# Editing a minibinder against a DUF4251 domain-containing protein

The target is a DUF4251 domain-containing protein from Bacteroidota.

Target sequence: MKWYASLFLLLWLHNLNAATVFAQTIKSAGVLNFKCNGQLFTADSTHARGYALKQTDAAFIKAANAENIVLSVEWKGMKGPGIYIITAREGNAVFTINHKTYVLKQTGDFIKIVISTVKQSGSFLLLSGTFEGQLQDKNGNKIKISEGKFETISL

Starting binder: MSKKEKILKEAMGKKTIKLSEIDKLSDAYYLYALESIAWIVQDSEKGSDEYKDAKELLKEVFEVAKKKMKDKEVLDYLKKKIKKL

All structures and effects on binding described here are computed predictions, not measurements.

## Helix 2 opposite the target's Arg49

The first candidate is E35W, and predicted affinity decreases relative to the starting binder. Glu35, on the binder's helix 2, forms a salt bridge with the target's Arg49. Tryptophan lies against the target's Arg49, Tyr51 and Leu155, but that added surface apparently cannot repay the lost charge pair. The starting binder remains the working design.

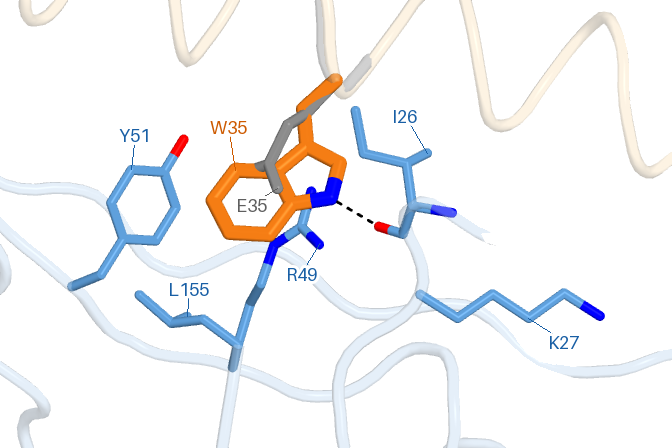
E35W beside the target's Arg49, Tyr51 and Leu155, with the old side chain in gray, the new one in orange and target residues in blue. The close-ups each come from a single predicted structure, whose polar contacts are dashed; the description keeps to bonds found in a majority of the models.

## Helix 4 and the target's Ser123 loop

Next is E73D, and the predicted verdict is a badly impaired binder. Glu73, on binder helix 4, rests against the target's Gly122 and hydrogen-bonds to Ser123, including its backbone. Aspartate keeps the charge but only grazes Ser123. It is one methylene shorter, so reach is the likely problem.

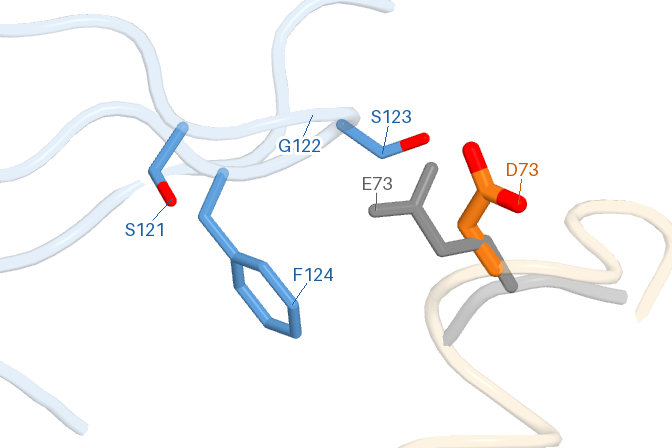
E73D with target residues Ser121 through Phe124.

E73H gives a predicted loss of affinity, though a smaller one. Histidine can form hydrogen bonds, but here it too makes only glancing contact with the target's Ser123. Its ring presumably cannot put a polar atom where glutamate does, so Glu73 stays.

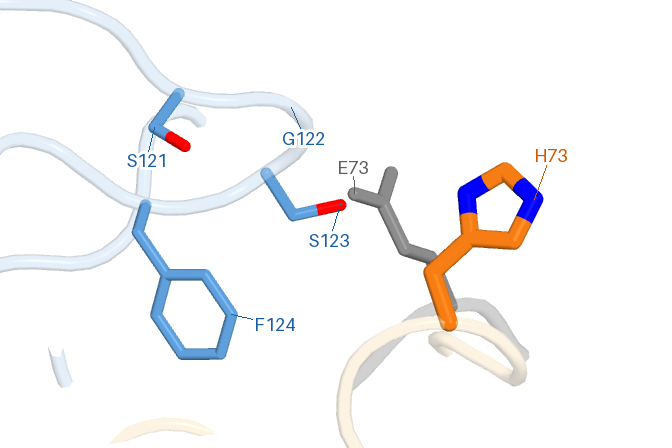
E73H alongside the target's Ser121, Gly122, Ser123 and Phe124.

## Polar positions along helix 2

Under S36E, the interface is expected to become much weaker. The binder's Ser36 hydrogen-bonds to the target's Lys62. An acid beside a lysine sounds attractive, yet this variant has no reliable bound arrangement. Glutamate may be too long for the space, or its charge may be unwelcome there.

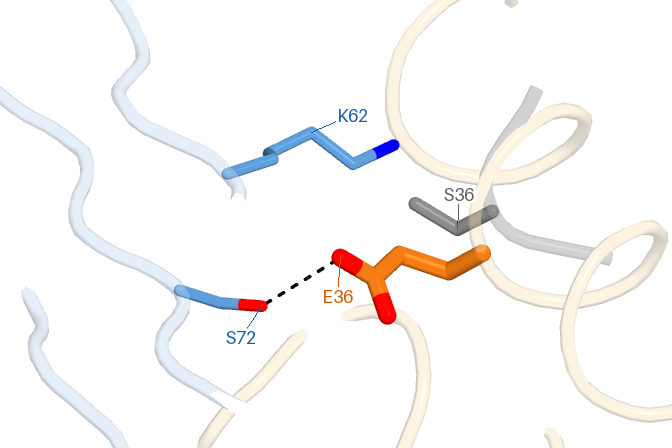
S36E near the target's Lys62 and Ser72.

Adding D43V should make binding much weaker. Asp43, further along binder helix 2, only brushes the target's His47, but with valine the complex can no longer be modelled with confidence. So faint a contact does not explain the drop. One possibility is that a β-branched, nonpolar residue suits this part of the helix poorly.

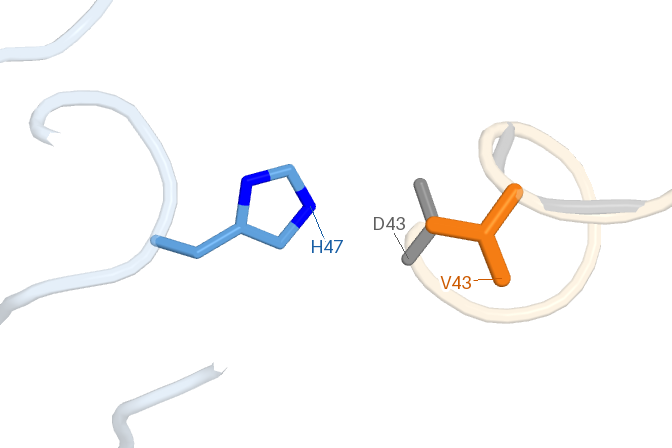
D43V near the target's His47, with the variant overlaid on the earlier design's pose.

With E35N, predicted affinity falls sharply against the working design. Asparagine is polar, but it is neutral and shorter than glutamate, so it cannot make the salt bridge to the target's Arg49. The binder's placement becomes uncertain, which suggests that polarity alone is not enough here.

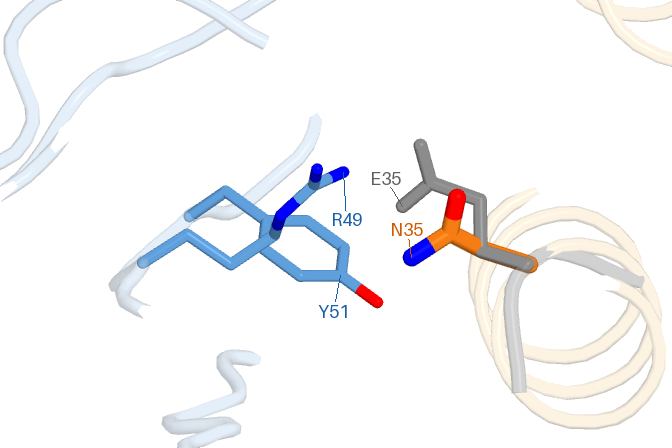
E35N by the target's Arg49 and Tyr51, with the variant superimposed on the earlier design's pose.

## Binder side chains over the target's strands

For A28E, the computed verdict is a severely impaired binder. Ala28, on binder helix 2, nestles against the target's Leu53, Thr56 and Phe60. With glutamate, no convincing complex emerges. A long, charged side chain probably crowds this largely nonpolar spot and has to shed water to enter it.

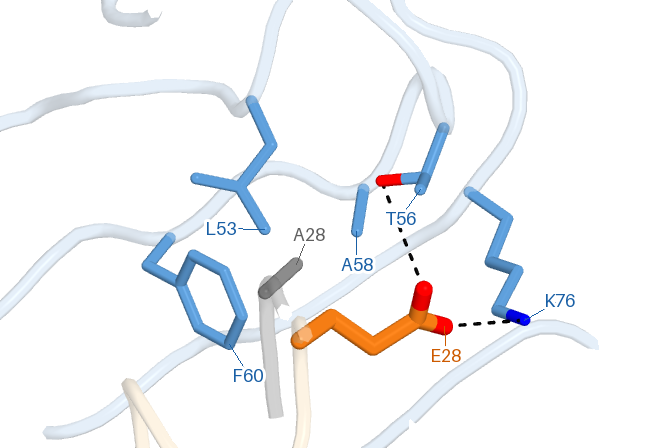
A28E among the target's Leu53, Thr56, Ala58, Phe60 and Lys76.

S36D brings a predicted affinity loss, milder than that of S36E. Aspartate turns serine's hydrogen bond to the target's Lys62 into a salt bridge, and the binder's Tyr32 gains a backbone hydrogen bond to the same lysine. Meanwhile, the binder's Tyr29 loses contact with the target's Ala58. The new bonds may not cover that loss and the cost of desolvating an acid. A modelled salt bridge is no guarantee of improvement.

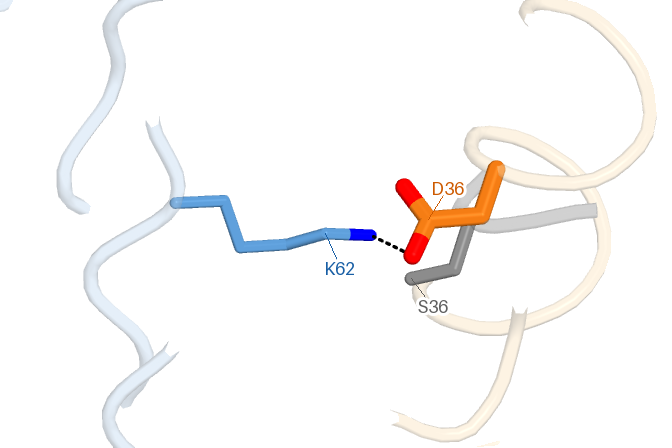
S36D next to the target's Lys62.

Under L31F, the modelled interface becomes far weaker. Leu31, on binder helix 2, fits against the target's Tyr51, Leu53 and Phe124. Phenylalanine is also hydrophobic, but it leaves the binding mode unresolved. Its larger, flat ring likely matches this patch poorly.

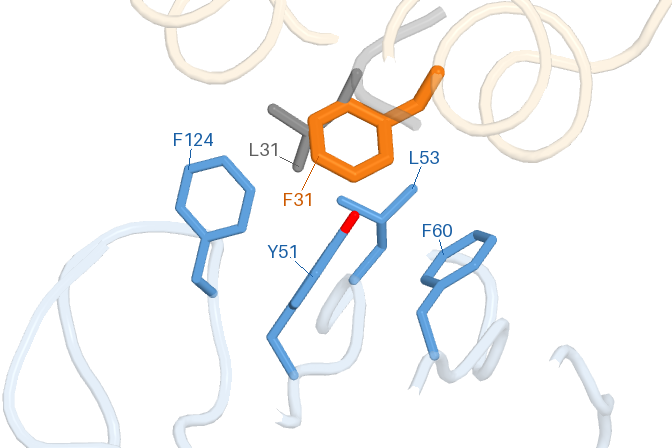
L31F amid the target's Tyr51, Leu53, Phe60 and Phe124.

Introducing Y77D should weaken binding greatly. Tyr77, on binder helix 4, covers the target's Phe124 and Leu155, and the aspartate variant cannot be placed reliably on the target. The probable cause is that a short, charged group replaces a broad ring against hydrophobic side chains.

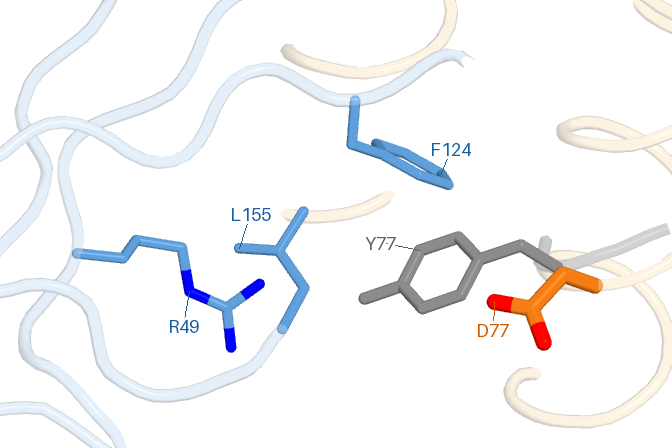
Y77D near the target's Arg49, Phe124 and Leu155, with the variant laid over the earlier design's pose.

After L31V, predicted affinity drops steeply, again without a trustworthy complex. Valine is shorter than leucine and probably underfills the space by the target's Tyr51, Leu53 and Phe124. It also favors helices less. Since both a larger and a smaller hydrophobic residue fare badly, shape seems to matter at this position.

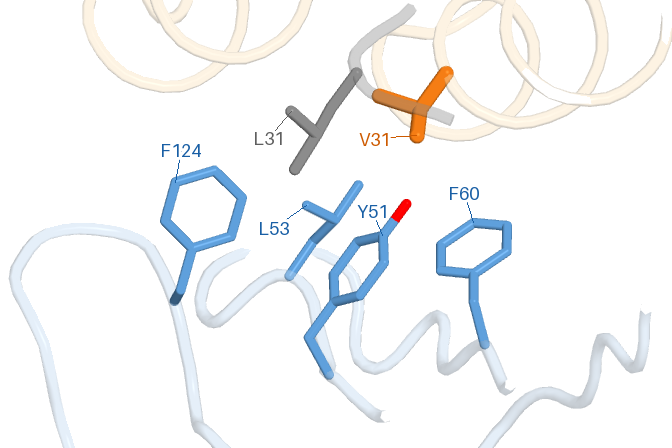
L31V with the target's Tyr51, Leu53, Phe60 and Phe124.

## Helix 2 between the target's Arg49, Tyr51 and Lys62

The E35A candidate comes out as a strongly impaired binder in the prediction. Alanine suits a helix but offers no charge to the target's Arg49, and the docking becomes doubtful. All three replacements for Glu35 give up the salt bridge and all do worse, with tryptophan perhaps recovering a little through its bulk. The working design is still the starting binder.

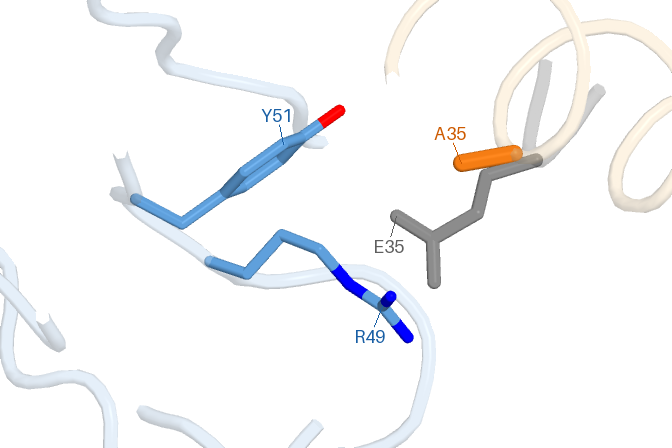
E35A opposite the target's Arg49 and Tyr51, with the variant placed on the earlier design's pose.

Y32N yields a predicted gain in affinity. Tyr32, on binder helix 2, leans on the target's Phe60 and Lys62. Asparagine keeps the Phe60 contact, gives up the packing against Lys62 and adds a hydrogen bond to the target's Tyr51. A compact amide seems to suit this mixed aromatic and polar site better than a large ring does. Y32N goes into the working design.

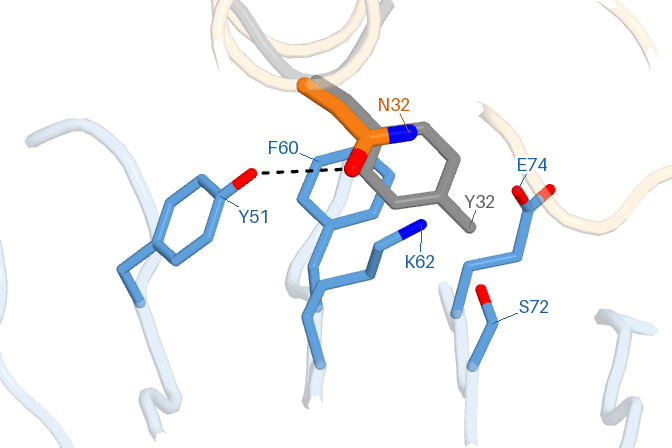
Y32N surrounded by the target's Tyr51, Phe60, Lys62, Ser72 and Glu74.

## Polar contacts at the target's Ser123 and Lys62

Under E73N, the interface is predicted to be weaker than in the Y32N working design. The binder's Glu73 sits against the target's Gly122 and Ser123 and hydrogen-bonds to the serine, whereas asparagine hardly reaches Ser123. Aspartate and histidine fall short in the same way, which points to glutamate's length and geometry. The edit is dropped.

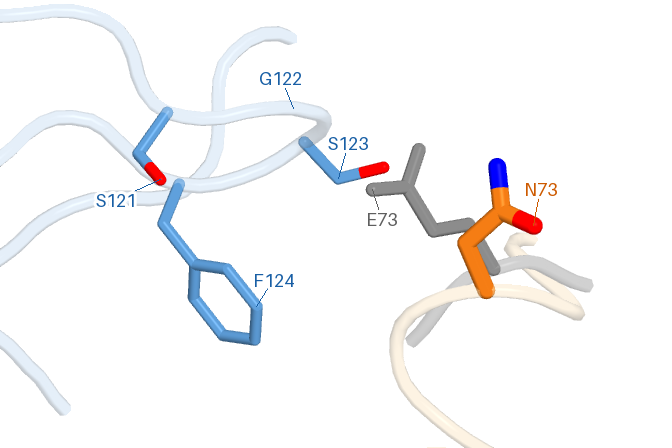
E73N facing the target's loop and strand residues Ser121 through Phe124.

Adding S36N to the working design should make binding tighter. Like serine, asparagine hydrogen-bonds to the target's Lys62. Around it, the binder's Asn32 gains a backbone hydrogen bond to Lys62 and its Glu35 gains a salt bridge to that lysine, while its Trp39 loses contact with the target's Arg49.

The benefit plausibly comes from this fuller network around Lys62. A short, neutral side chain appears to suit position 36 better than an acid, although both acids were tried with Tyr32 still present, so the comparison is imperfect. S36N joins Y32N in the working design.

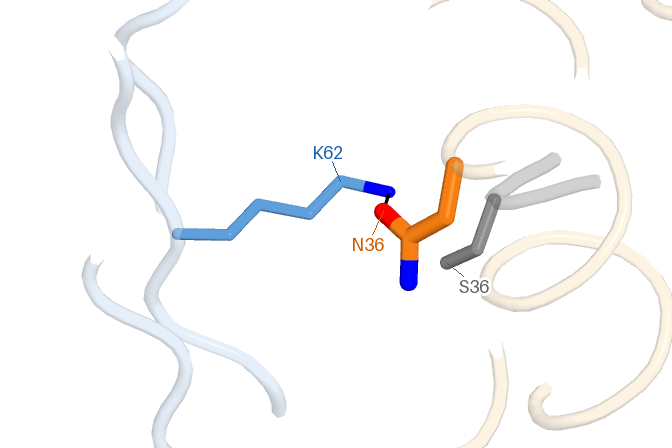
S36N beside the target's Lys62.

## The binder loop after helix 1

With K14E, predicted affinity decreases greatly from that of the Y32N/S36N design. Lys14, in a binder loop, lies across the target's Val94 and Thr101. Glutamate loses those contacts and only skims the target's Asn92, Val103 and Leu104. The binder's Asn32 also loses its backbone hydrogen bond to the target's Lys62. Lysine's long hydrocarbon stem may help seat the loop, though the charge reversal could matter too. Lys14 is kept.

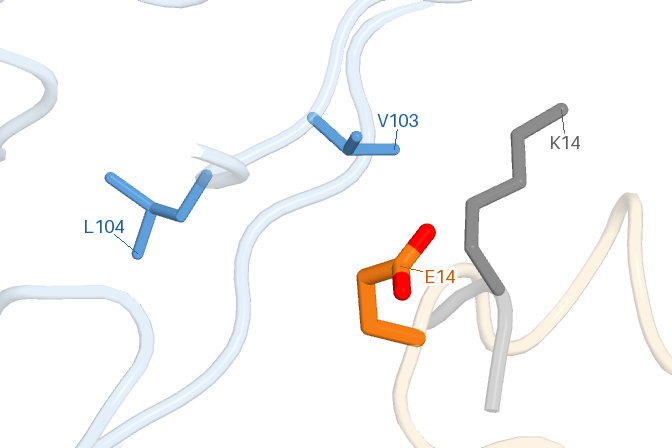
K14E near the target's Val103 and Leu104, with the previous binder overlaid on the new pose.

## The whole interface

The best design overall carries Y32N and S36N. It is predicted to bind far better than the starting binder, and its interface is modelled with confidence.

Final binder: MSKKEKILKEAMGKKTIKLSEIDKLSDAYYLNALENIAWIVQDSEKGSDEYKDAKELLKEVFEVAKKKMKDKEVLDYLKKKIKKL

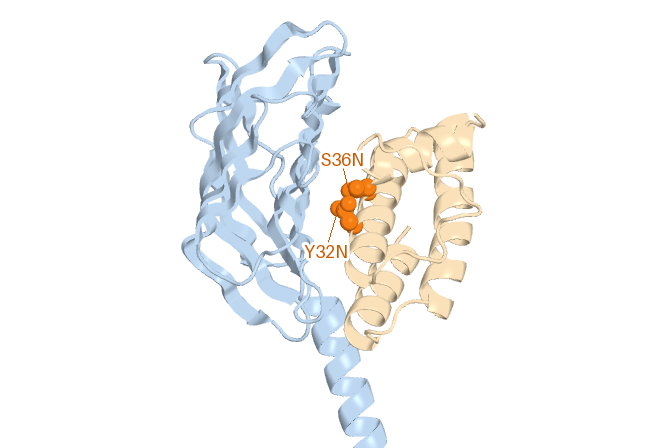
The final complex, with the target in pale blue, the binder in pale orange and the side chains that differ from the start as orange spheres.

The predictions favor a polar network from helix 2 around the target's Arg49, Tyr51 and Lys62. Binder position 35 calls for glutamate, which pairs with both Arg49 and Lys62 in the final model. Positions 32 and 36 do best with neutral asparagines, both bonded to Lys62, with Asn32 also reaching Tyr51.

Next to that network, they favor closely fitted side chains over the target's Leu53, Phe124 and Leu155: small Ala28, leucine at 31 and aromatic Tyr77. At the edges, they favor Glu73 for its reach to the target's Ser123 and Lys14 against the target's Val94 and Thr101. The binder's Tyr29, Trp39 and Val74 also contribute modelled contacts, but none was edited, so their preferences are untested.

The changes the predictions disfavor are acids at binder positions 14, 28, 36 and 77, resizing Leu31, removing the charge at 35, and replacing Glu73 with a shorter side chain or a ring. Asp43 is also best left in place, even though it scarcely meets the target.